# Variants of a minibinder against the LppP/LprE lipoprotein

Our target is the LppP/LprE lipoprotein from Cyanophyceae.

Target sequence: MQNWNNLGQMIPNPPKIDADLPSVDRCKDQLREVKTPQERSIVKAGWELFGSQQIYDETIVITAMSGVDGMCRPLGYQGFVFVGKQFAGTLSPQPVNSRTDGDISRIFLNNSSGLLIEYKRYNTNDPLCCPSGITRVLFKIEPKNAQPLLIPVRFLDNS

Starting binder: NYGFDKSINPEFARVVIEDLINEGVTADEIYEFLVDWFSDGKGGPLSKSQKKGLKKMIEELMQ

In silico complex, binder last:
């Protein structure tokens, strides 16, 4: 498996928003206020924060999106991992769309050197509210010259 | 009861073991992977008791 994260990489910019999509302002209840330097750096790159920040020791996972669909579901969303103030990488190689790709449903952050991400994914004929498939990605965080690097170790599919 | 402390989250362990079993990974391979995984945690290397509990969980999930 090839790692899409690179040592010393910058926080990526969000993808362009389709002009026909609703404004995130219509979905203010889904947005989260910036409270930390890590969150500020994500917003500065152009993202909208959503969901809850997950923290274990110095490891921080933040989710953010490019926009919303008509049901206020995240579009072009990404997970961002920090160790302290250093950006370690993203949870997926490309941003993910909730209504086509599914959602991050659980984050297991209970180890200082790794985490597990559970995505709910759509099977054929699933309703938009209720994806029934599950994919899990196991990540390791390695120190590289005092800089953390987020590395996908294994994809676990249980559809 | 597996005798886990804060070093081993039981739900995490169960989820990973079940997925690895479904992929055809052997009990020994699952054990070695998880011992290595949890030994990188804040608690340091796993104790004999924790390793025994992990092996018990793997055996029970494989039936």
């Amino acid at each position: 498996m090839q790692n899409w994260n690179n040592l010393g990489q910058m926080i990526p910019n969000p993808p362009k928003i389709d002009a026909d999509l609703p404004s995130v302002d219509r979905c203010k209840d889904q947005l989260r206020e910036v409270k930390t330097p890590q969150e500020r750096s994500i917003v500065k790159a152009g993202w909208e924060l959503f969901g809850s920040q997950q923290i274990y020791d110095e490891t921080i996972v933040i989710t953010a999106m490019s926009g919303v669909d008509g049901m206020c579901r995240p579009l072009g969303y990404q997970g961002f991992v920090f160790v302290g103030k250093q950006f370690a990488g993203t949870l997926s190689p490309q941003p993910v769309n909730s209504r086509t790709d599914g959602d991050i449903s659980r984050i297991f952050l209970n180890n200082s050197s790794g985490l597990l991400i559970e995505y709910k994914r759509y099977n054929t004929n699933d309703p938009l509210c209720c994806p029934s498939g599950i994919t899990r990605v196991l990540f390791k965080i390695e120190p590289k010259n005092a800089q953390p690097l987020l590395i996908p170790v294994r994809f676990l599919d249980n559809s | 009861n597996y005798g886990f402390d804060k070093s081993i989250n039981p739900e995490f362990a169960r989820v990973v073991i079940e997925d690895l079993i479904n992929e055809g990974v052997t009990a020994d391979e699952i054990y070695e992977f998880l011992v290595d995984w949890f030994s990188d945690g804040k608690g340091g290397p796993l104790s004999k008791s924790q390793k025994k509990g992990l092996k018990k969980m793997i055996e029970e999930l494989m039936q």

Every structure and outcome here is a computed prediction, with no experimental measurement behind it.

## p.Val25Glu and p.Trp37Tyr

What happens to predicted binding with p.Val25Glu and p.Trp37Tyr is that it goes up sharply. In a binder loop, Val25 only grazes target Arg154, whereas glutamate forms a salt bridge. On helix 2, Tyr37 still rests against target Leu138 and Phe139, but trades a backbone hydrogen bond with Asn111 for a bond to the backbone of Phe139. Either change could be responsible. We carry both forward in our reference, the best design so far, on which each new mutant is built and judged.

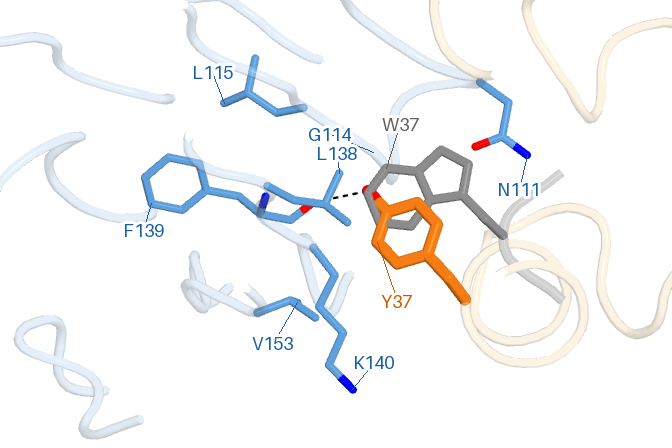
Here is p.Trp37Tyr near target Leu138 and Phe139, with the old side chain gray, the new one orange and target residues blue. Dashes in these pictures mark polar contacts in a single prediction; the discussion ignores those that don't recur across predictions.

## p.Glu11Met and p.Glu23Pro

Once p.Glu11Met and p.Glu23Pro are made, the modelled interaction is undermined. These helix 1 glutamates pair with target Arg106 and Arg154, respectively, and both salt bridges disappear. Met11 still touches target Phe108, while Pro23 has no stable partner and may also strain the helix. We keep the reference.

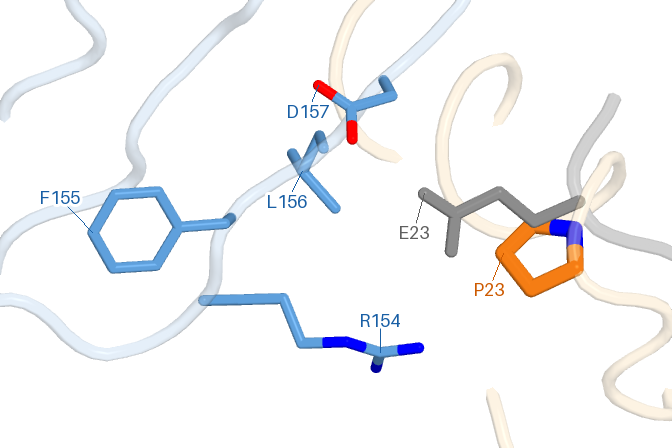
We see p.Glu23Pro beside target Arg154 and Leu156.

## p.Phe33His and p.Lys42Ser

According to the structural model, p.Phe33His with p.Lys42Ser greatly decreases binding. On helix 2, Phe33 lies against target Leu138, Val153 and Arg154, but the smaller, more polar histidine just brushes Arg154. Binder position 42 exchanges a backbone hydrogen bond to target Ser113 for a bond to Ser112. Lost hydrophobic packing is a plausible cause, though we cannot separate the changes.

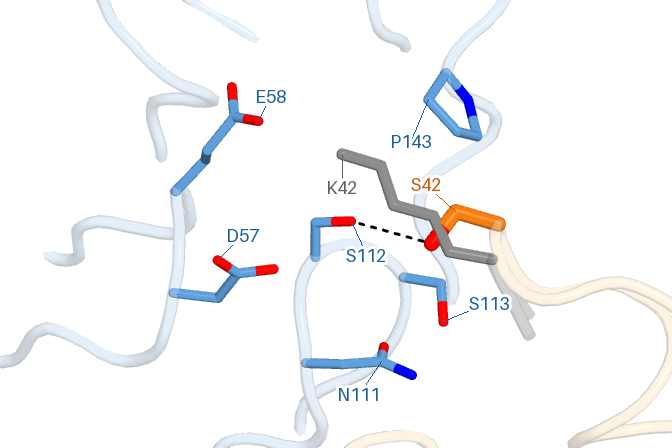
This is p.Lys42Ser with target Ser112 and Ser113.

## p.Ser7Phe and p.Tyr37Pro

With p.Ser7Phe and p.Tyr37Pro, the binder is expected to bind much less tightly. Loop position 7 keeps its backbone hydrogen bonds to target Asn110 and Asn111. Pro37, however, gives up tyrosine's hold on target Leu138 and Phe139, and binder Asp40 loses its salt bridge to target Lys140. Proline lacks a backbone amide hydrogen, so it may distort helix 2 as well.

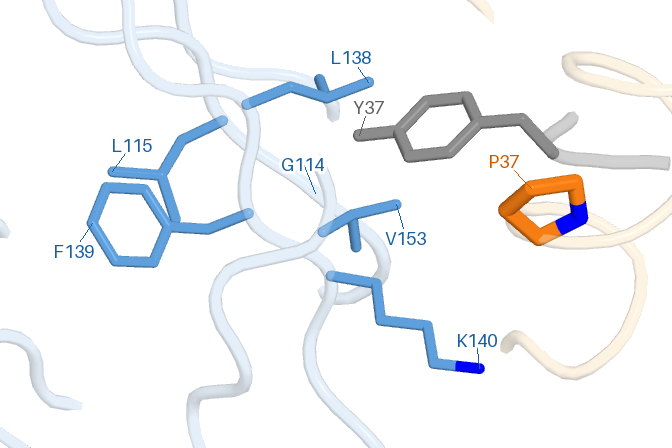
Here p.Tyr37Pro appears with target Leu138, Phe139 and Lys140.

## p.Phe12Val and p.Asp19Trp

What happens with p.Phe12Val and p.Asp19Trp is that computed binding drops steeply. From helix 1, Phe12 spreads across the target's strands, including Phe108, Leu116 and Leu138, while valine reaches only Phe108. Trp19 leans on target Arg154 and Leu156 but forfeits aspartate's salt bridge to Arg136. Both losses probably matter, and we take neither change forward.

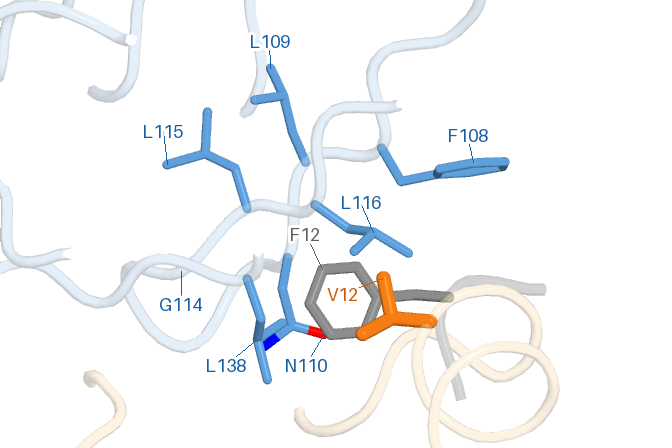
We see p.Phe12Val among target Phe108, Leu116 and Leu138.

## p.Gly41Val and p.Lys42Asp

Once p.Gly41Val and p.Lys42Asp are made, the predicted interaction is strengthened. On helix 2, Gly41 hardly meets the target, but valine settles against target Ser113, Gly114 and Lys140. Asp42 loses the backbone hydrogen bond to target Ser113 and only skims Asn111. The added packing seems the likelier explanation. This mutant, with both changes, becomes the reference.

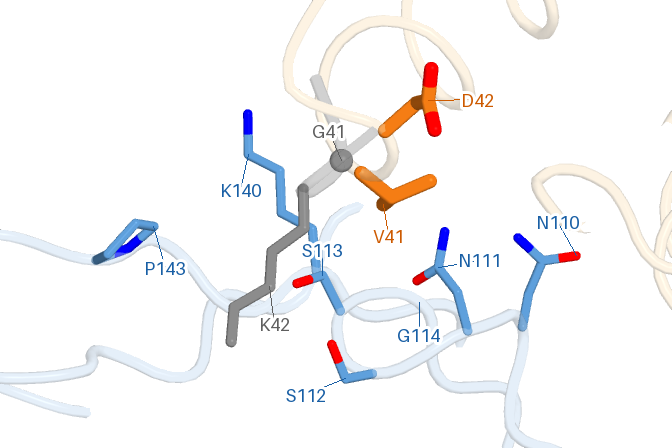
These are p.Gly41Val and p.Lys42Asp near target Asn111, Ser113, Gly114 and Lys140.

## p.Phe38His and p.Val41Thr

According to the model, p.Phe38His with p.Val41Thr decreases binding severely. On helix 2, His38 hydrogen-bonds to target Asn110, where phenylalanine simply rests against it. Thr41 bonds to target Asn111 but lets go of Gly114 and Lys140. New hydrogen bonds need not repay lost packing, perhaps because polar groups must first shed water. The reference stays.

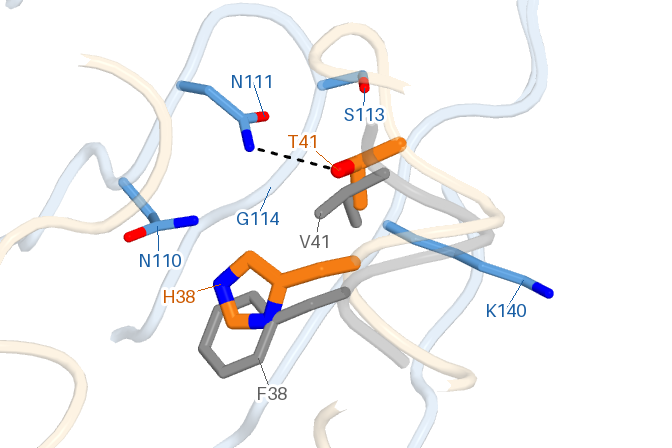
Here are p.Val41Thr and p.Phe38His with target Asn110, Asn111 and Lys140.

## p.Asn22His and p.Tyr37Phe

With p.Asn22His and p.Tyr37Phe, the binder is expected to bind about as tightly. On helix 1, His22 touches target Asn158 without asparagine's hydrogen bond. Phe37 loses the bonds to the backbones of target Leu115 and Phe139, yet still covers Leu138, Phe139 and Val153. This suggests the ring matters more than its hydroxyl. Neither change is kept.

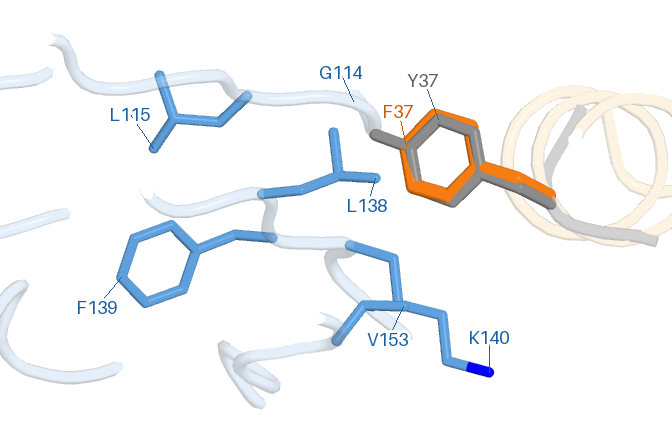
This is p.Tyr37Phe beside target Leu115, Leu138, Phe139 and Val153.

## p.Val15Trp and p.Asp42Leu

What happens to modelled binding with p.Val15Trp and p.Asp42Leu is that it roughly stays put. On helix 1, Trp15 retains valine's contacts with target Leu116 and Arg136 and adds Arg106 and Phe108. Leu42, like aspartate, scarcely reaches target Asn111. There seems to be room for bulk at binder position 15, but no clear reward, so the reference stands.

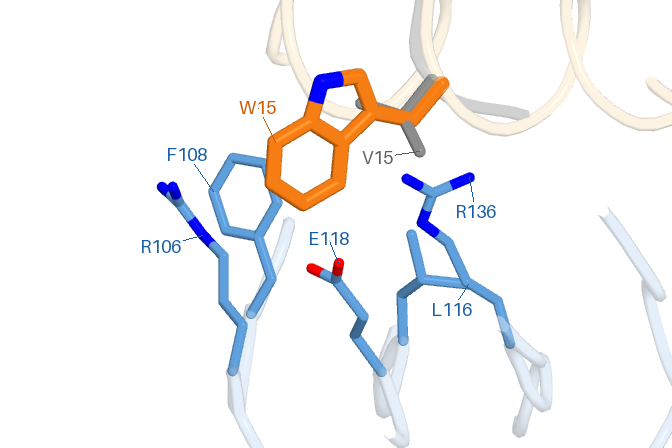
We see p.Val15Trp with target Arg106, Phe108, Leu116 and Arg136.

## p.Val16Trp and p.Glu25Trp

Once p.Val16Trp and p.Glu25Trp are made, the computed interaction is badly undermined. Val16, on helix 1, fits against target Leu116 and Leu138. Tryptophan reaches further, but binder Phe12 and Leu20 lose contacts, which suggests crowding. Meanwhile Trp25 touches target Arg154 without glutamate's salt bridge. A larger side chain can evidently gain contacts while the design loses ground.

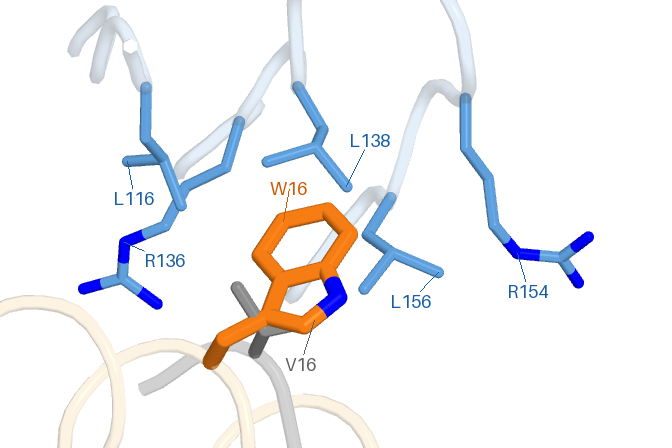
Here p.Val16Trp sits among target Leu116, Arg136, Leu138 and Leu156.

## p.Ile8Thr and p.Glu23Lys

According to the structural model, p.Ile8Thr with p.Glu23Lys decreases binding. Loop position 8 only grazes target Asn110 either way. Lys23, though, puts a positive charge beside target Arg154, where glutamate makes a salt bridge. Turning attraction into repulsion is the likely cost, and we keep the reference.

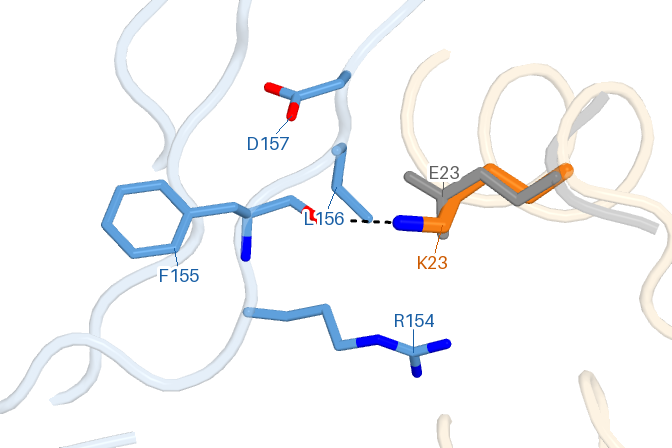
This is p.Glu23Lys near target Arg154 and Phe155.

## p.Val15Ile and p.Val16Ile

With p.Val15Ile and p.Val16Ile, we expect the binder to hold on about as tightly. Each helix 1 side chain grows by one carbon. Ile15 adds contact with target Phe108, while Ile16 keeps target Leu138 and loses Leu116. These conservative changes appear tolerated together, but are not carried forward.

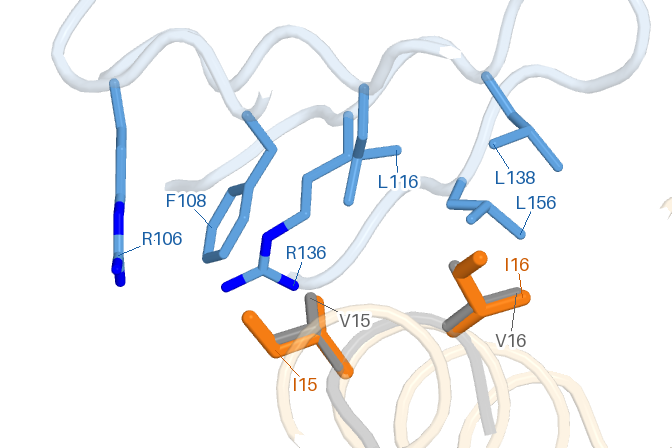
We see p.Val15Ile and p.Val16Ile facing target Phe108, Leu116 and Leu138.

## p.Glu23Tyr and p.Val41Ser

What happens to predicted binding with p.Glu23Tyr and p.Val41Ser is that it goes far down. Tyr23 loses the salt bridge to target Arg154, the contact with Leu156 and the hydrogen bond to the backbone of Asp157. The small, polar Ser41 merely brushes target Ser113. Both helices lose a foothold, which may explain the size of the drop.

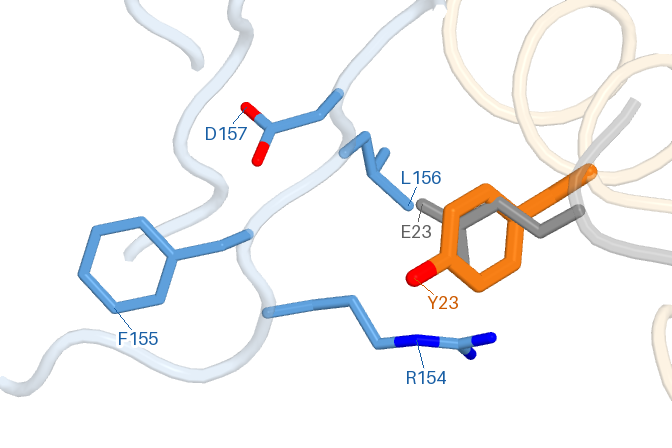
Here is p.Glu23Tyr with target Arg154, Leu156 and Asp157.

## p.Tyr37His and p.Val41Thr

Once p.Tyr37His and p.Val41Thr are made, the modelled interaction is greatly weakened. His37 touches target Leu138 and Lys140, but loses Phe139, Val153 and tyrosine's hydrogen bonds. Thr41 again leaves target Gly114 and Lys140. Threonine is close to valine in shape, so its polarity is suspect, although both mutants carrying it also swap an aromatic residue for histidine.

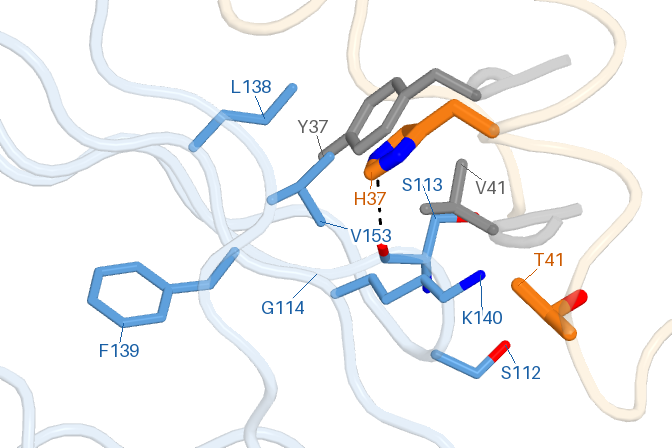
These are p.Tyr37His and p.Val41Thr near target Ser113, Leu138 and Lys140.

## p.Glu23Gln and p.Val41Ile

According to the model, p.Glu23Gln with p.Val41Ile leaves binding essentially unaffected. Gln23 replaces the salt bridge to target Arg154 with a hydrogen bond, and also bonds to the backbones of Phe155 and Asp157. Ile41 keeps valine's partners and adds target Asn110. Both changes may be harmless, or a gain may hide a loss. The reference is unchanged.

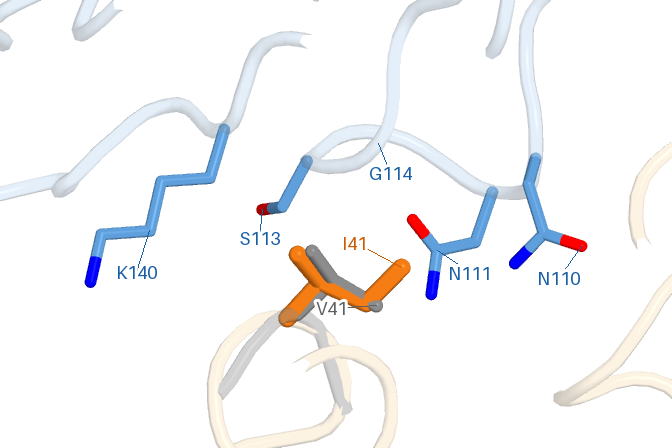
This is p.Val41Ile among target Asn110, Ser113, Gly114 and Lys140.

## p.Ile8Lys and p.Asp19Leu

With p.Ile8Lys and p.Asp19Leu, the binder is expected to bind less tightly. Its Lys8 remains at the fringe of the interface. Leu19 still lies against target Arg136 and Leu156, but cannot supply aspartate's salt bridge to Arg136 or hydrogen bond to Asn158. Binder Glu11 also loses its bridge to target Arg106, so lost charge pairing is a reasonable explanation.

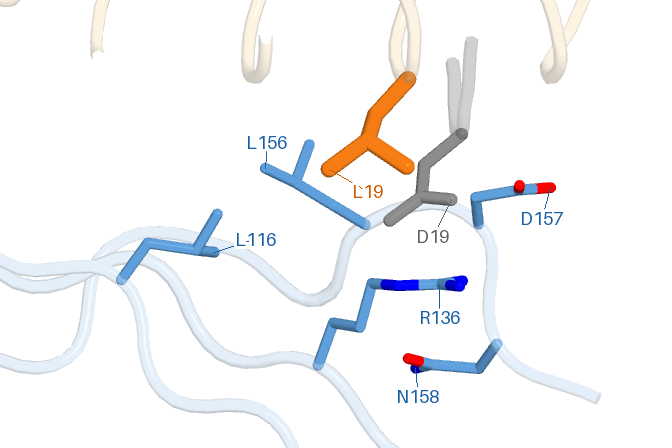
We see p.Asp19Leu beside target Arg136, Leu156 and Asn158.

## p.Ser7Phe and p.Phe33Trp

What happens to computed binding with p.Ser7Phe and p.Phe33Trp is that it goes down. Phe7 preserves the backbone hydrogen bond to target Asn110. Trp33 loses target Val153, and binder Tyr37 loses its bond to target Leu115. The larger ring may fit poorly, but we cannot clear Phe7, since both mutants containing it fare worse.

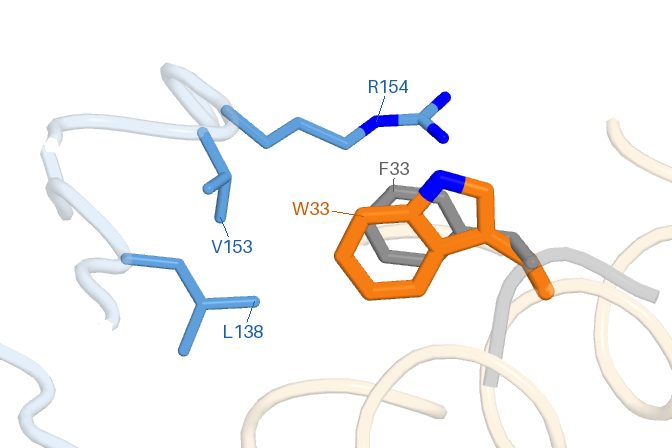
Here is p.Phe33Trp with target Leu138, Val153 and Arg154.

## p.Leu20Tyr and p.Glu23Trp

Once p.Leu20Tyr and p.Glu23Trp are made, the predicted interaction is severely undermined. In the reference, both helix 1 positions meet target Arg154 and Leu156, with Glu23 supplying a salt bridge. This mutant cannot be placed reliably on the target, so we have no new contacts to interpret. Crowding and lost charge are only guesses.

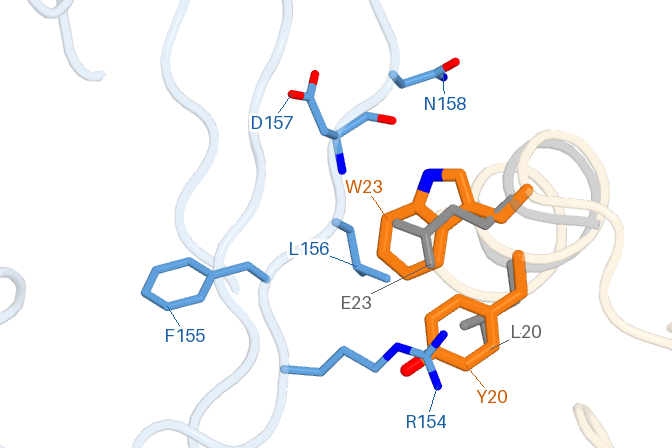
Laid onto the reference's pose, p.Glu23Trp and p.Leu20Tyr appear beside target Arg154 and Leu156.

## p.Asp42Lys and p.Glu60Asp

According to the structural model, p.Asp42Lys with p.Glu60Asp increases binding. Binder position 42 still only skims target Asn111, and position 60, on helix 3, has no lasting target contact before or after. Elsewhere, binder Asn9 gains contact with target Asn110, and Val41 a backbone hydrogen bond to target Asn111. The changed residues' own contacts do not explain the improvement. We keep both changes.

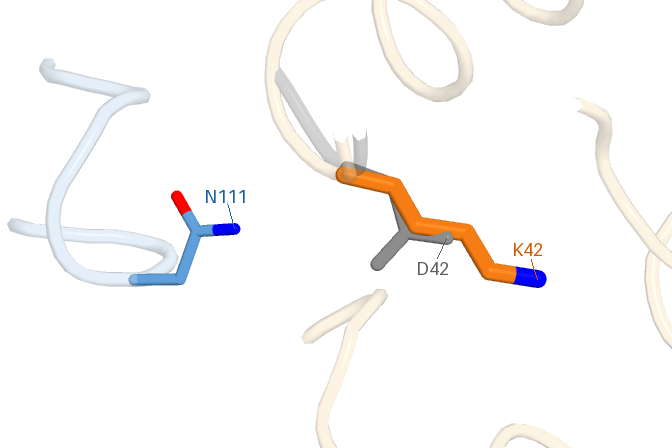
This is p.Asp42Lys near target Asn111.

## What this target wants

That mutant ranks best overall, far above the start, with a confidently predicted interface. It carries p.Val25Glu, p.Trp37Tyr, p.Gly41Val and p.Glu60Asp, with position 42 back at lysine.

Final binder: NYGFDKSINPEFARVVIEDLINEGETADEIYEFLVDYFSDVKGGPLSKSQKKGLKKMIEDLMQ

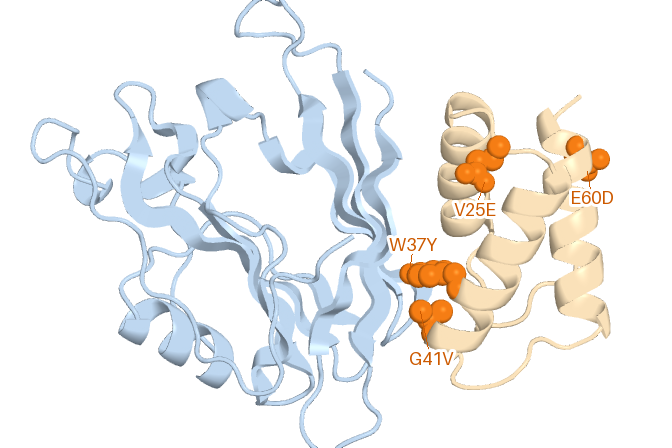
The whole complex shows the target in pale blue, the binder in pale orange and side chains differing from the start as orange spheres.

The predictions favor a fitted hydrophobic center over target Phe108, Leu116, Leu138 and Val153. On the binder, that means phenylalanine at 12 and 33, tyrosine or phenylalanine at 37, and a modest aliphatic side chain at 16, while position 15 accepts more bulk. Alongside, they favor keeping Leu20 and Phe38, with valine or isoleucine at 41 against target Ser113, Gly114 and Lys140.

Around that center, they favor binder acids facing target arginines: Glu11 for Arg106, Asp19 for Arg136, and Glu23 and Glu25 for Arg154, with glutamine a possible substitute at 23.

They disfavor proline in the binder's contacting helices, lysine or aromatics at 23, tryptophan at 16 or 33, histidine in place of the interface aromatics, and small polar residues at 41. Because every mutant pairs two changes, each of these preferences remains an inference.